A binder for this site on the DUF4279 domain-containing protein from Bacteroidota faces a chemically mixed surface. One loop sets aromatic rings among acidic side chains, while the neighbouring strands present arginines, serines and a tryptophan. Covering the rings also strips water from nearby polar groups, which then need new partners. All effects on binding described here, like the structures behind them, come from a structure prediction model and not from experiment.

Target sequence: MGSCYELRISSDSDQKIAIESILGKSDGDPDFSWWRMVIEEDAPLFNEALPHFLNLLEHQIDELTLIGISADLISIWYLYAYEGQCNMEFGPDFTRRLGKLGVSLCISCWEK

Starting design, a helical minibinder of 76 residues: MSQREIEELAEEFKRKLRAAADKLAAEGKAMTAEQIEQMFKDFQDSHGLDSENKRILKDFTINFQERLFAEIKAAQ

Each trial makes one or more swaps in the current lead, the best design so far, and is compared with it.

## Trial 1: E66R

E66R, in the binder's third helix, is predicted to destabilize the complex severely. Glu66 hydrogen-bonds to target Trp34 and the backbone of target Asp29, and forms a salt bridge with target Arg36. The variant cannot be placed reliably on the target, plausibly because a positive charge would now face Arg36. The starting design remains the current lead.

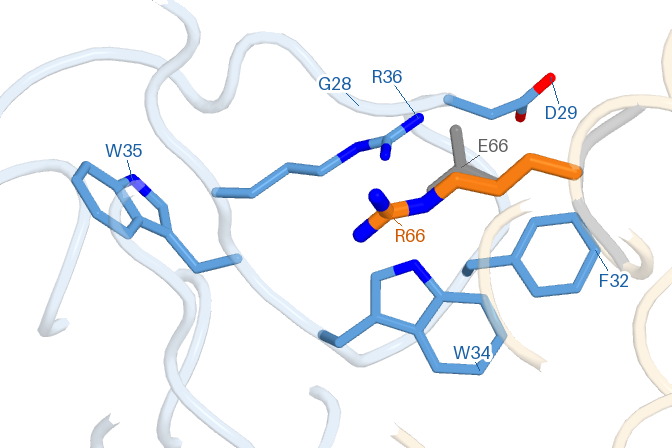
E66R laid onto the earlier design's pose, with the old side chain gray, the new one orange and target residues, including Asp29, Trp34 and Arg36, blue. Throughout, dashed lines are the polar contacts of just the one model drawn; only those that persist from model to model count as bonds in the text.

## Trial 2: F69Y

The swap F69Y is predicted to stabilize the complex. Phe69, on the third helix, rests against target Asp29, Asp31 and Phe32. Tyrosine preserves that packing and adds a hydrogen bond to Asp31, so its hydroxyl probably suits the acidic surroundings better than a bare ring edge. Tyr69 is carried forward.

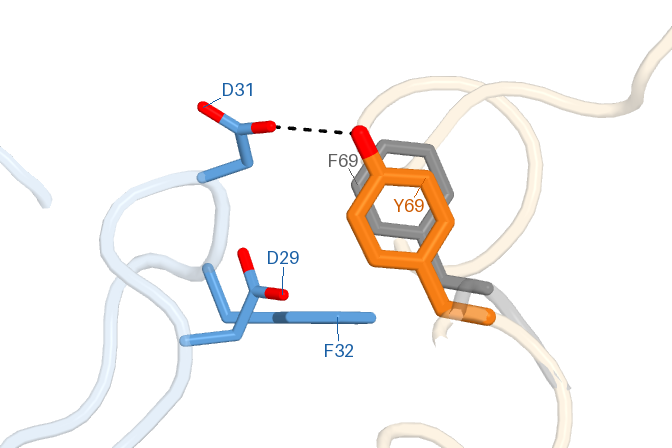
F69Y beside target Asp29, Asp31 and Phe32.

## Trial 3: A33K

In the second helix, A33K is predicted to destabilize the complex strongly and is dropped. Binder Ala33 fits against target Asp31 and Phe32, whereas the lysine variant has no dependable binding arrangement. Although lysine could in principle pair with the aspartate, the space is probably too tight for it.

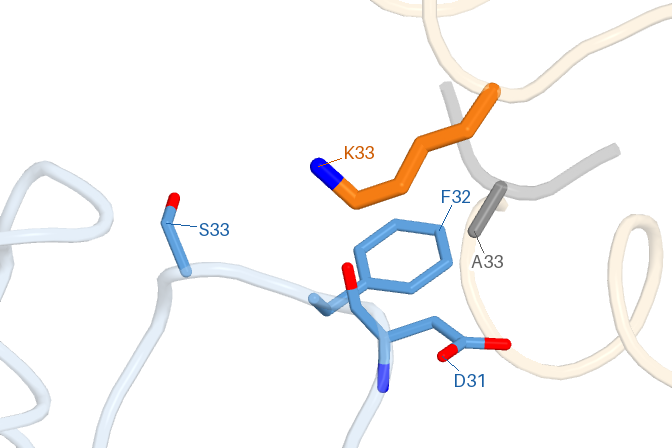
A33K with target Asp31, Phe32 and Ser33.

## Trial 4: E37S

One helical turn along, E37S is predicted to destabilize the complex. Binder Glu37 lies across target Phe32, Ser33 and Trp34, hydrogen-bonding to both the side chain and backbone of Ser33. Serine only grazes Phe32, and binder Ile62 also loses contact with target Arg8. Serine appears too short to reach the same partners, so Glu37 stays.

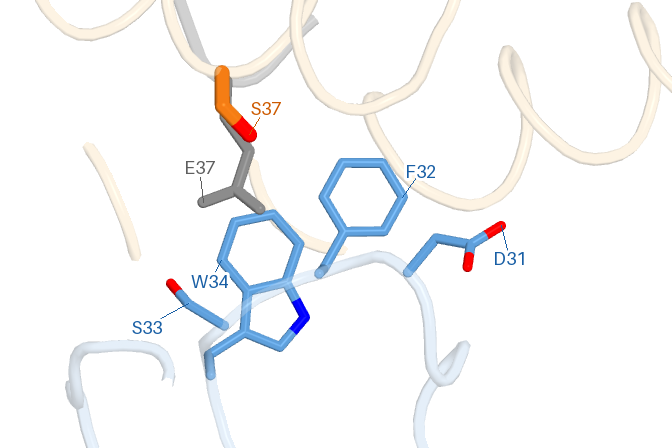
E37S next to target Phe32, Ser33 and Trp34.

## Trial 5: E37F

A large destabilization of the complex is predicted for E37F. The ring merely brushes target Ser33 and cannot reproduce the glutamate's hydrogen bonds. Binder Ala33, Ile36 and Ile62 also lose their packing against target Asp31, Phe32 and Arg8, respectively, suggesting that its bulk disturbs the wider fit. The current lead is unchanged.

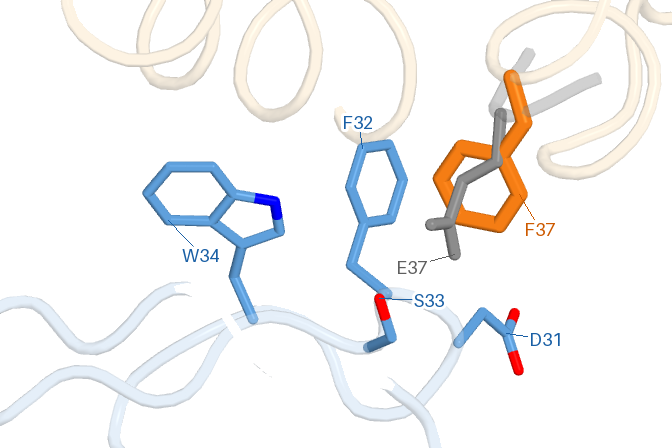
E37F facing the target loop from Asp31 to Trp34.

## Trial 6: E52Y

E52Y, in the third helix, is predicted to stabilize the complex strongly and joins the current lead. Neither glutamate nor tyrosine makes a persistent contact with the target here, so direct contacts do not explain the result. Elsewhere, binder Arg55 gains a hydrogen bond to target Ser104 and binder Asp59 a salt bridge with target Arg8, while binder Gln65 leaves target Phe32. The swap may act indirectly, by altering how the helix sits.

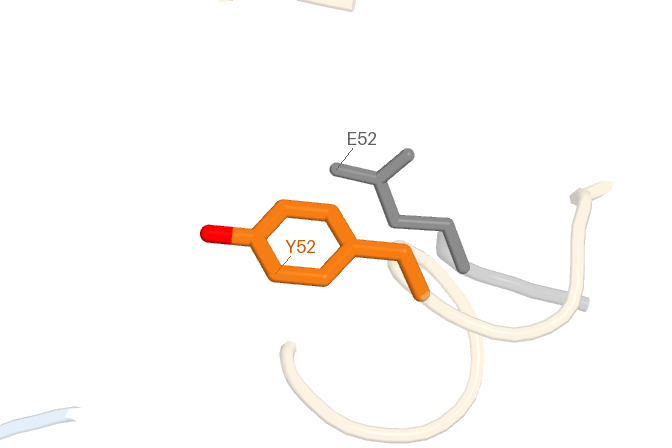
E52Y, with no target residue near enough to be drawn.

## Trial 7: R55V

With R55V, the complex is predicted to be destabilized. From the third helix, Arg55 touches target Leu73 and hydrogen-bonds to target Ser104 and the backbone of target Asp72. Valine packs against target Ser10 and Leu73, but its side chain cannot donate hydrogen bonds. Binder Gln65 regains target Phe32, while the salt bridge from binder Asp59 to target Arg8 disappears. The added packing seemingly fails to repay the polar losses, and Arg55 is retained.

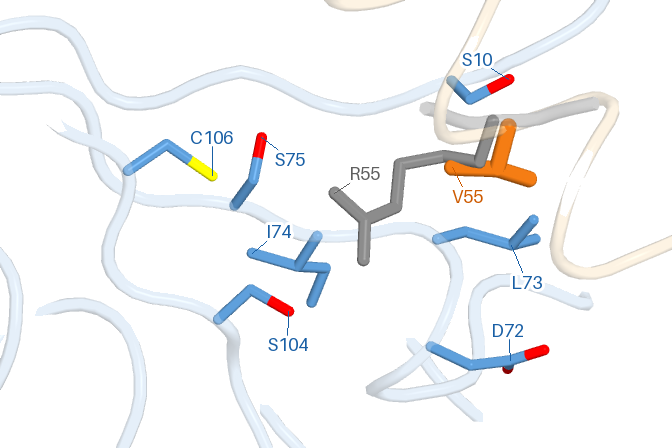
R55V among target Ser10, Asp72, Leu73 and Ser104.

## Trial 8: S51Q and Q65M

Together, S51Q and Q65M, both in the third helix, are predicted to stabilize the complex. Binder Ser51 scarcely reaches target Asp72, whereas the longer glutamine hydrogen-bonds to target Ser70 and Asp72 and lies against Asp72 and Leu73. Binder Met65 contacts target Trp34, as Gln65 does, and binder Arg55 gains packing against target Ser75. The glutamine's reach is a plausible explanation, but neither swap is tested alone, so the credit belongs to the pair. Both are carried forward.

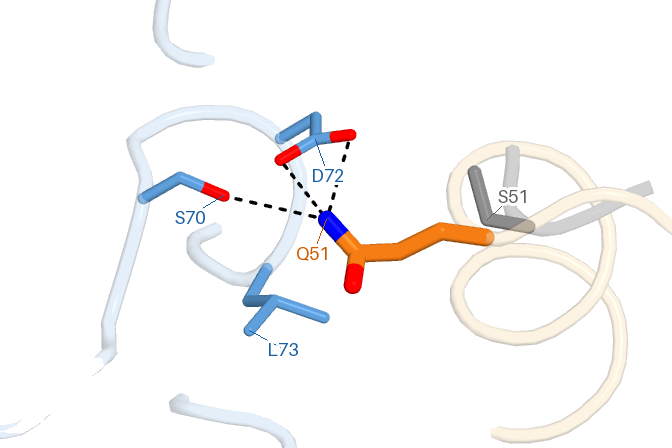
S51Q beside target Ser70, Asp72 and Leu73.

## Trial 9: D59N and I62V

The pair D59N and I62V is predicted to destabilize the complex greatly and is not kept. Midway along the third helix, Asp59 engages target Arg8 through a salt bridge and a backbone hydrogen bond, and also hydrogen-bonds to target Ser75 and Trp77. Asparagine retains only the packing against Trp77, and binder Gln51 loses its hold on target Ser70 and Asp72. Binder Val62, like isoleucine, touches target Trp34. Removing the charge may unravel the polar network, although a cost from the smaller valine cannot be separated out.

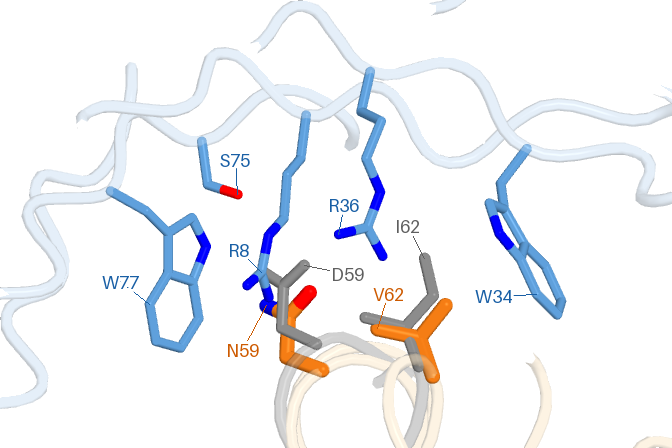
D59N and I62V with target Arg8, Trp34, Ser75 and Trp77.

## Trial 10: F60L

F60L is predicted to leave the stability of the complex essentially unchanged. Phe60, on the third helix, leans on target Trp77, while leucine finds no lasting target contact. This aromatic contact therefore seems to contribute little. With no clear gain, the current lead keeps Phe60.

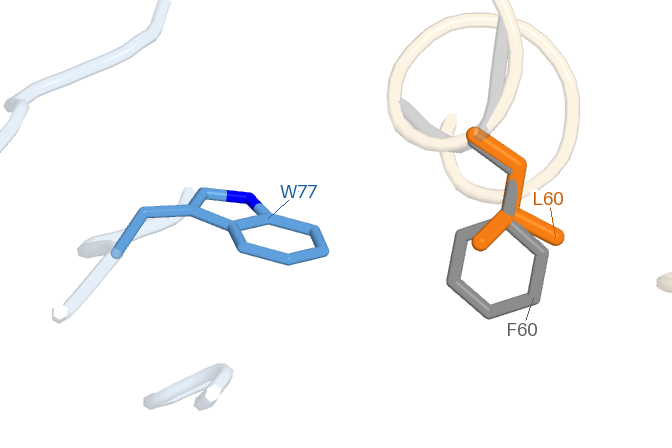
F60L near target Trp77.

## Trial 11: E37D and E66K

Combining E37D with E66K is predicted to destabilize the complex severely. In the current lead, Glu37 bonds to target Ser33, and Glu66 to target Asp29, Trp34 and Arg36, but the variant yields no trustworthy placement. Aspartate shortens the reach at binder position 37, and lysine reverses the charge at 66, as arginine does in trial 1. Either or both could be responsible, and neither is adopted.

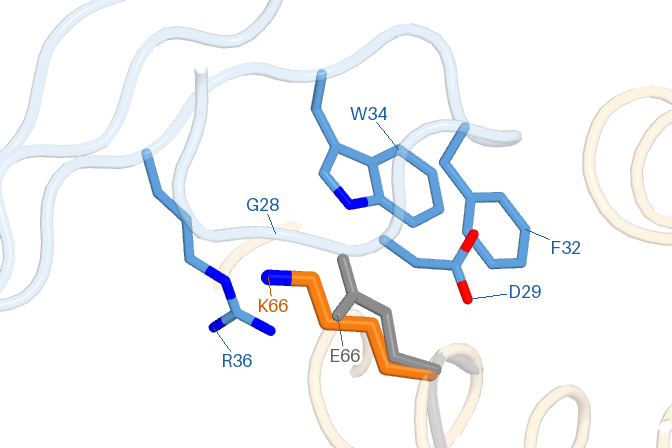
E66K laid onto the earlier design's pose, near target Asp29, Trp34 and Arg36.

## Trial 12: N63D

The third-helix swap N63D is predicted neither to stabilize nor to destabilize the complex appreciably. Binder Asn63 hydrogen-bonds to target Arg36. Aspartate forms salt bridges with target Arg8 and Arg36, but also sits near the negative charge of target Glu6. That repulsion, along with the cost of taking a charge out of water, may cancel the attraction. Asn63 stays.

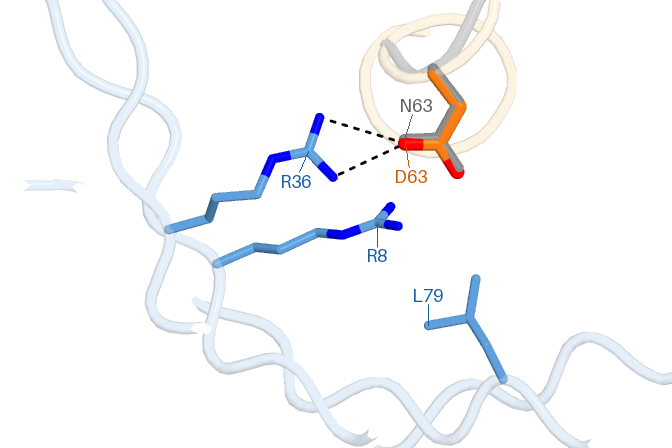
N63D with target Arg8, Arg36 and Leu79.

## Trial 13: E66S

E66S is predicted to destabilize the complex and is set aside. Serine makes only glancing contact with target Phe32, Trp34 and Arg36, without the hydrogen bonds and salt bridge of binder Glu66. Alongside the arginine variant, this suggests that avoiding positive charge is not enough, and that the position benefits from glutamate's reach and acidic tip.

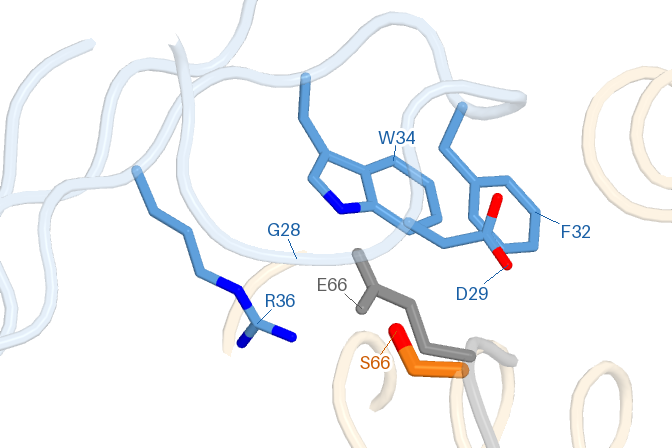
E66S amid target Asp29, Phe32, Trp34 and Arg36.

## Trial 14: F40L and N63D

For F40L with N63D, the predicted stability of the complex holds about level. Position 40, in the binder's second helix, has no sustained target contact with either side chain. Binder Asp63 again pairs with target Arg8 and Arg36 close to target Glu6. Meanwhile, binder Gln51 loses its bond to target Ser70 and its packing against Asp72, and binder Arg55 leaves target Ser75. Gains and losses may balance, and the current lead stands.

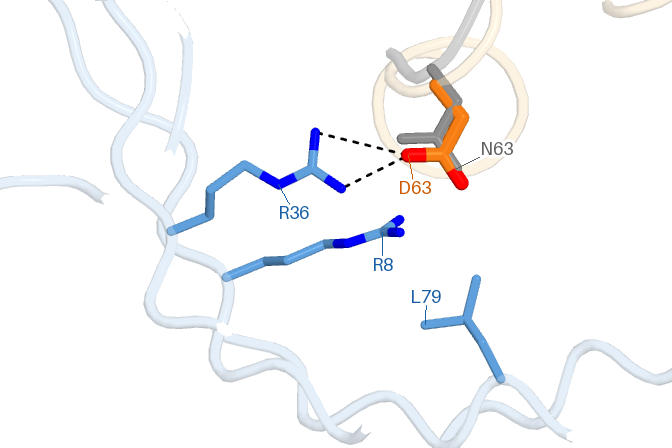
N63D in the paired variant, beside target Arg8, Arg36 and Leu79.

## Trial 15: R55P

The prediction for R55P is a sharply destabilized complex. Proline keeps contact with target Leu73 but gives up the arginine's interactions with target Asp72, Ser75 and Ser104. Binder Gln51 also parts from target Ser70 and Asp72, though binder Ile62 gains contact with target Arg8. Lacking a backbone amide hydrogen, proline probably distorts the helix, a cost beyond that of valine. Arg55 remains.

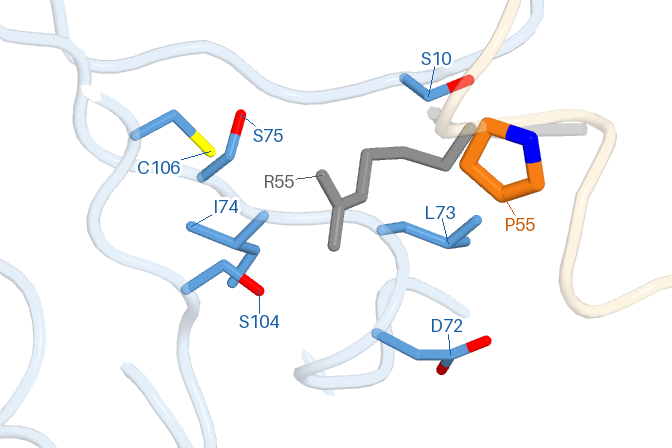
R55P near target Asp72, Leu73, Ser75 and Ser104.

## Trial 16: K58R and N63D

K58R together with N63D is predicted to leave the complex about as stable as before. At position 58 of the third helix, arginine reproduces lysine's hydrogen bond to target Ser10 and its packing against target Ser10 and Trp34. Binder Asp63 meets the same mix of charges as in trial 12, and binder Ile62 gains contact with target Arg36. The two basic side chains appear interchangeable in this setting, and neither swap is taken up.

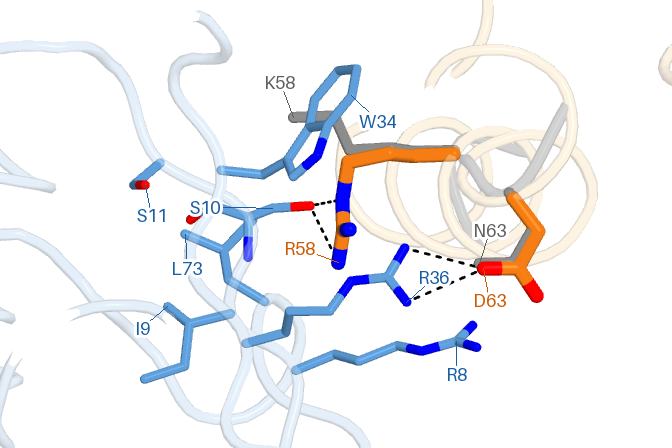
K58R and N63D with target Arg8, Ser10, Trp34 and Arg36.

## What the target asks of a binder

The best design overall carries S51Q, E52Y, Q65M and F69Y. Its interface is modelled with confidence, and its complex is predicted to be far more stable than that of the starting design.

Final sequence: MSQREIEELAEEFKRKLRAAADKLAAEGKAMTAEQIEQMFKDFQDSHGLDQYNKRILKDFTINFMERLYAEIKAAQ

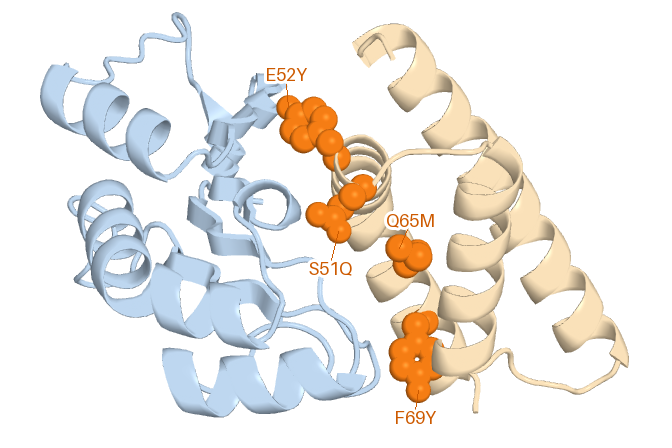
The whole final complex, with the target pale blue, the binder pale orange and side chains that differ from the start as orange spheres.

Along the target's aromatic and acidic loop, the predictions favor a small residue at binder position 33, glutamates at 37 and 66 to reach hydrogen-bonding partners, and a tyrosine at 69 that both packs and bonds. Toward the target's strands, they favor the long hydrogen-bond donor Arg55 and retention of the acidic Asp59 with the hydrophobic Ile62. Binder Gln51 and Met65 are favored as a pair, and Tyr52 despite having no steady contact. Binder positions 40, 58, 60 and 63 tolerate the swaps tried, and extra salt bridges at 63 bring no predicted gain.

The changes to avoid in the binder, by these predictions, are lysine at 33, serine at 37 or 66, a bulky ring at 37, positive charge at 66, and valine or proline at 55. The favored binder covers the target's rings while offering the surrounding polar groups partners of suitable length and charge.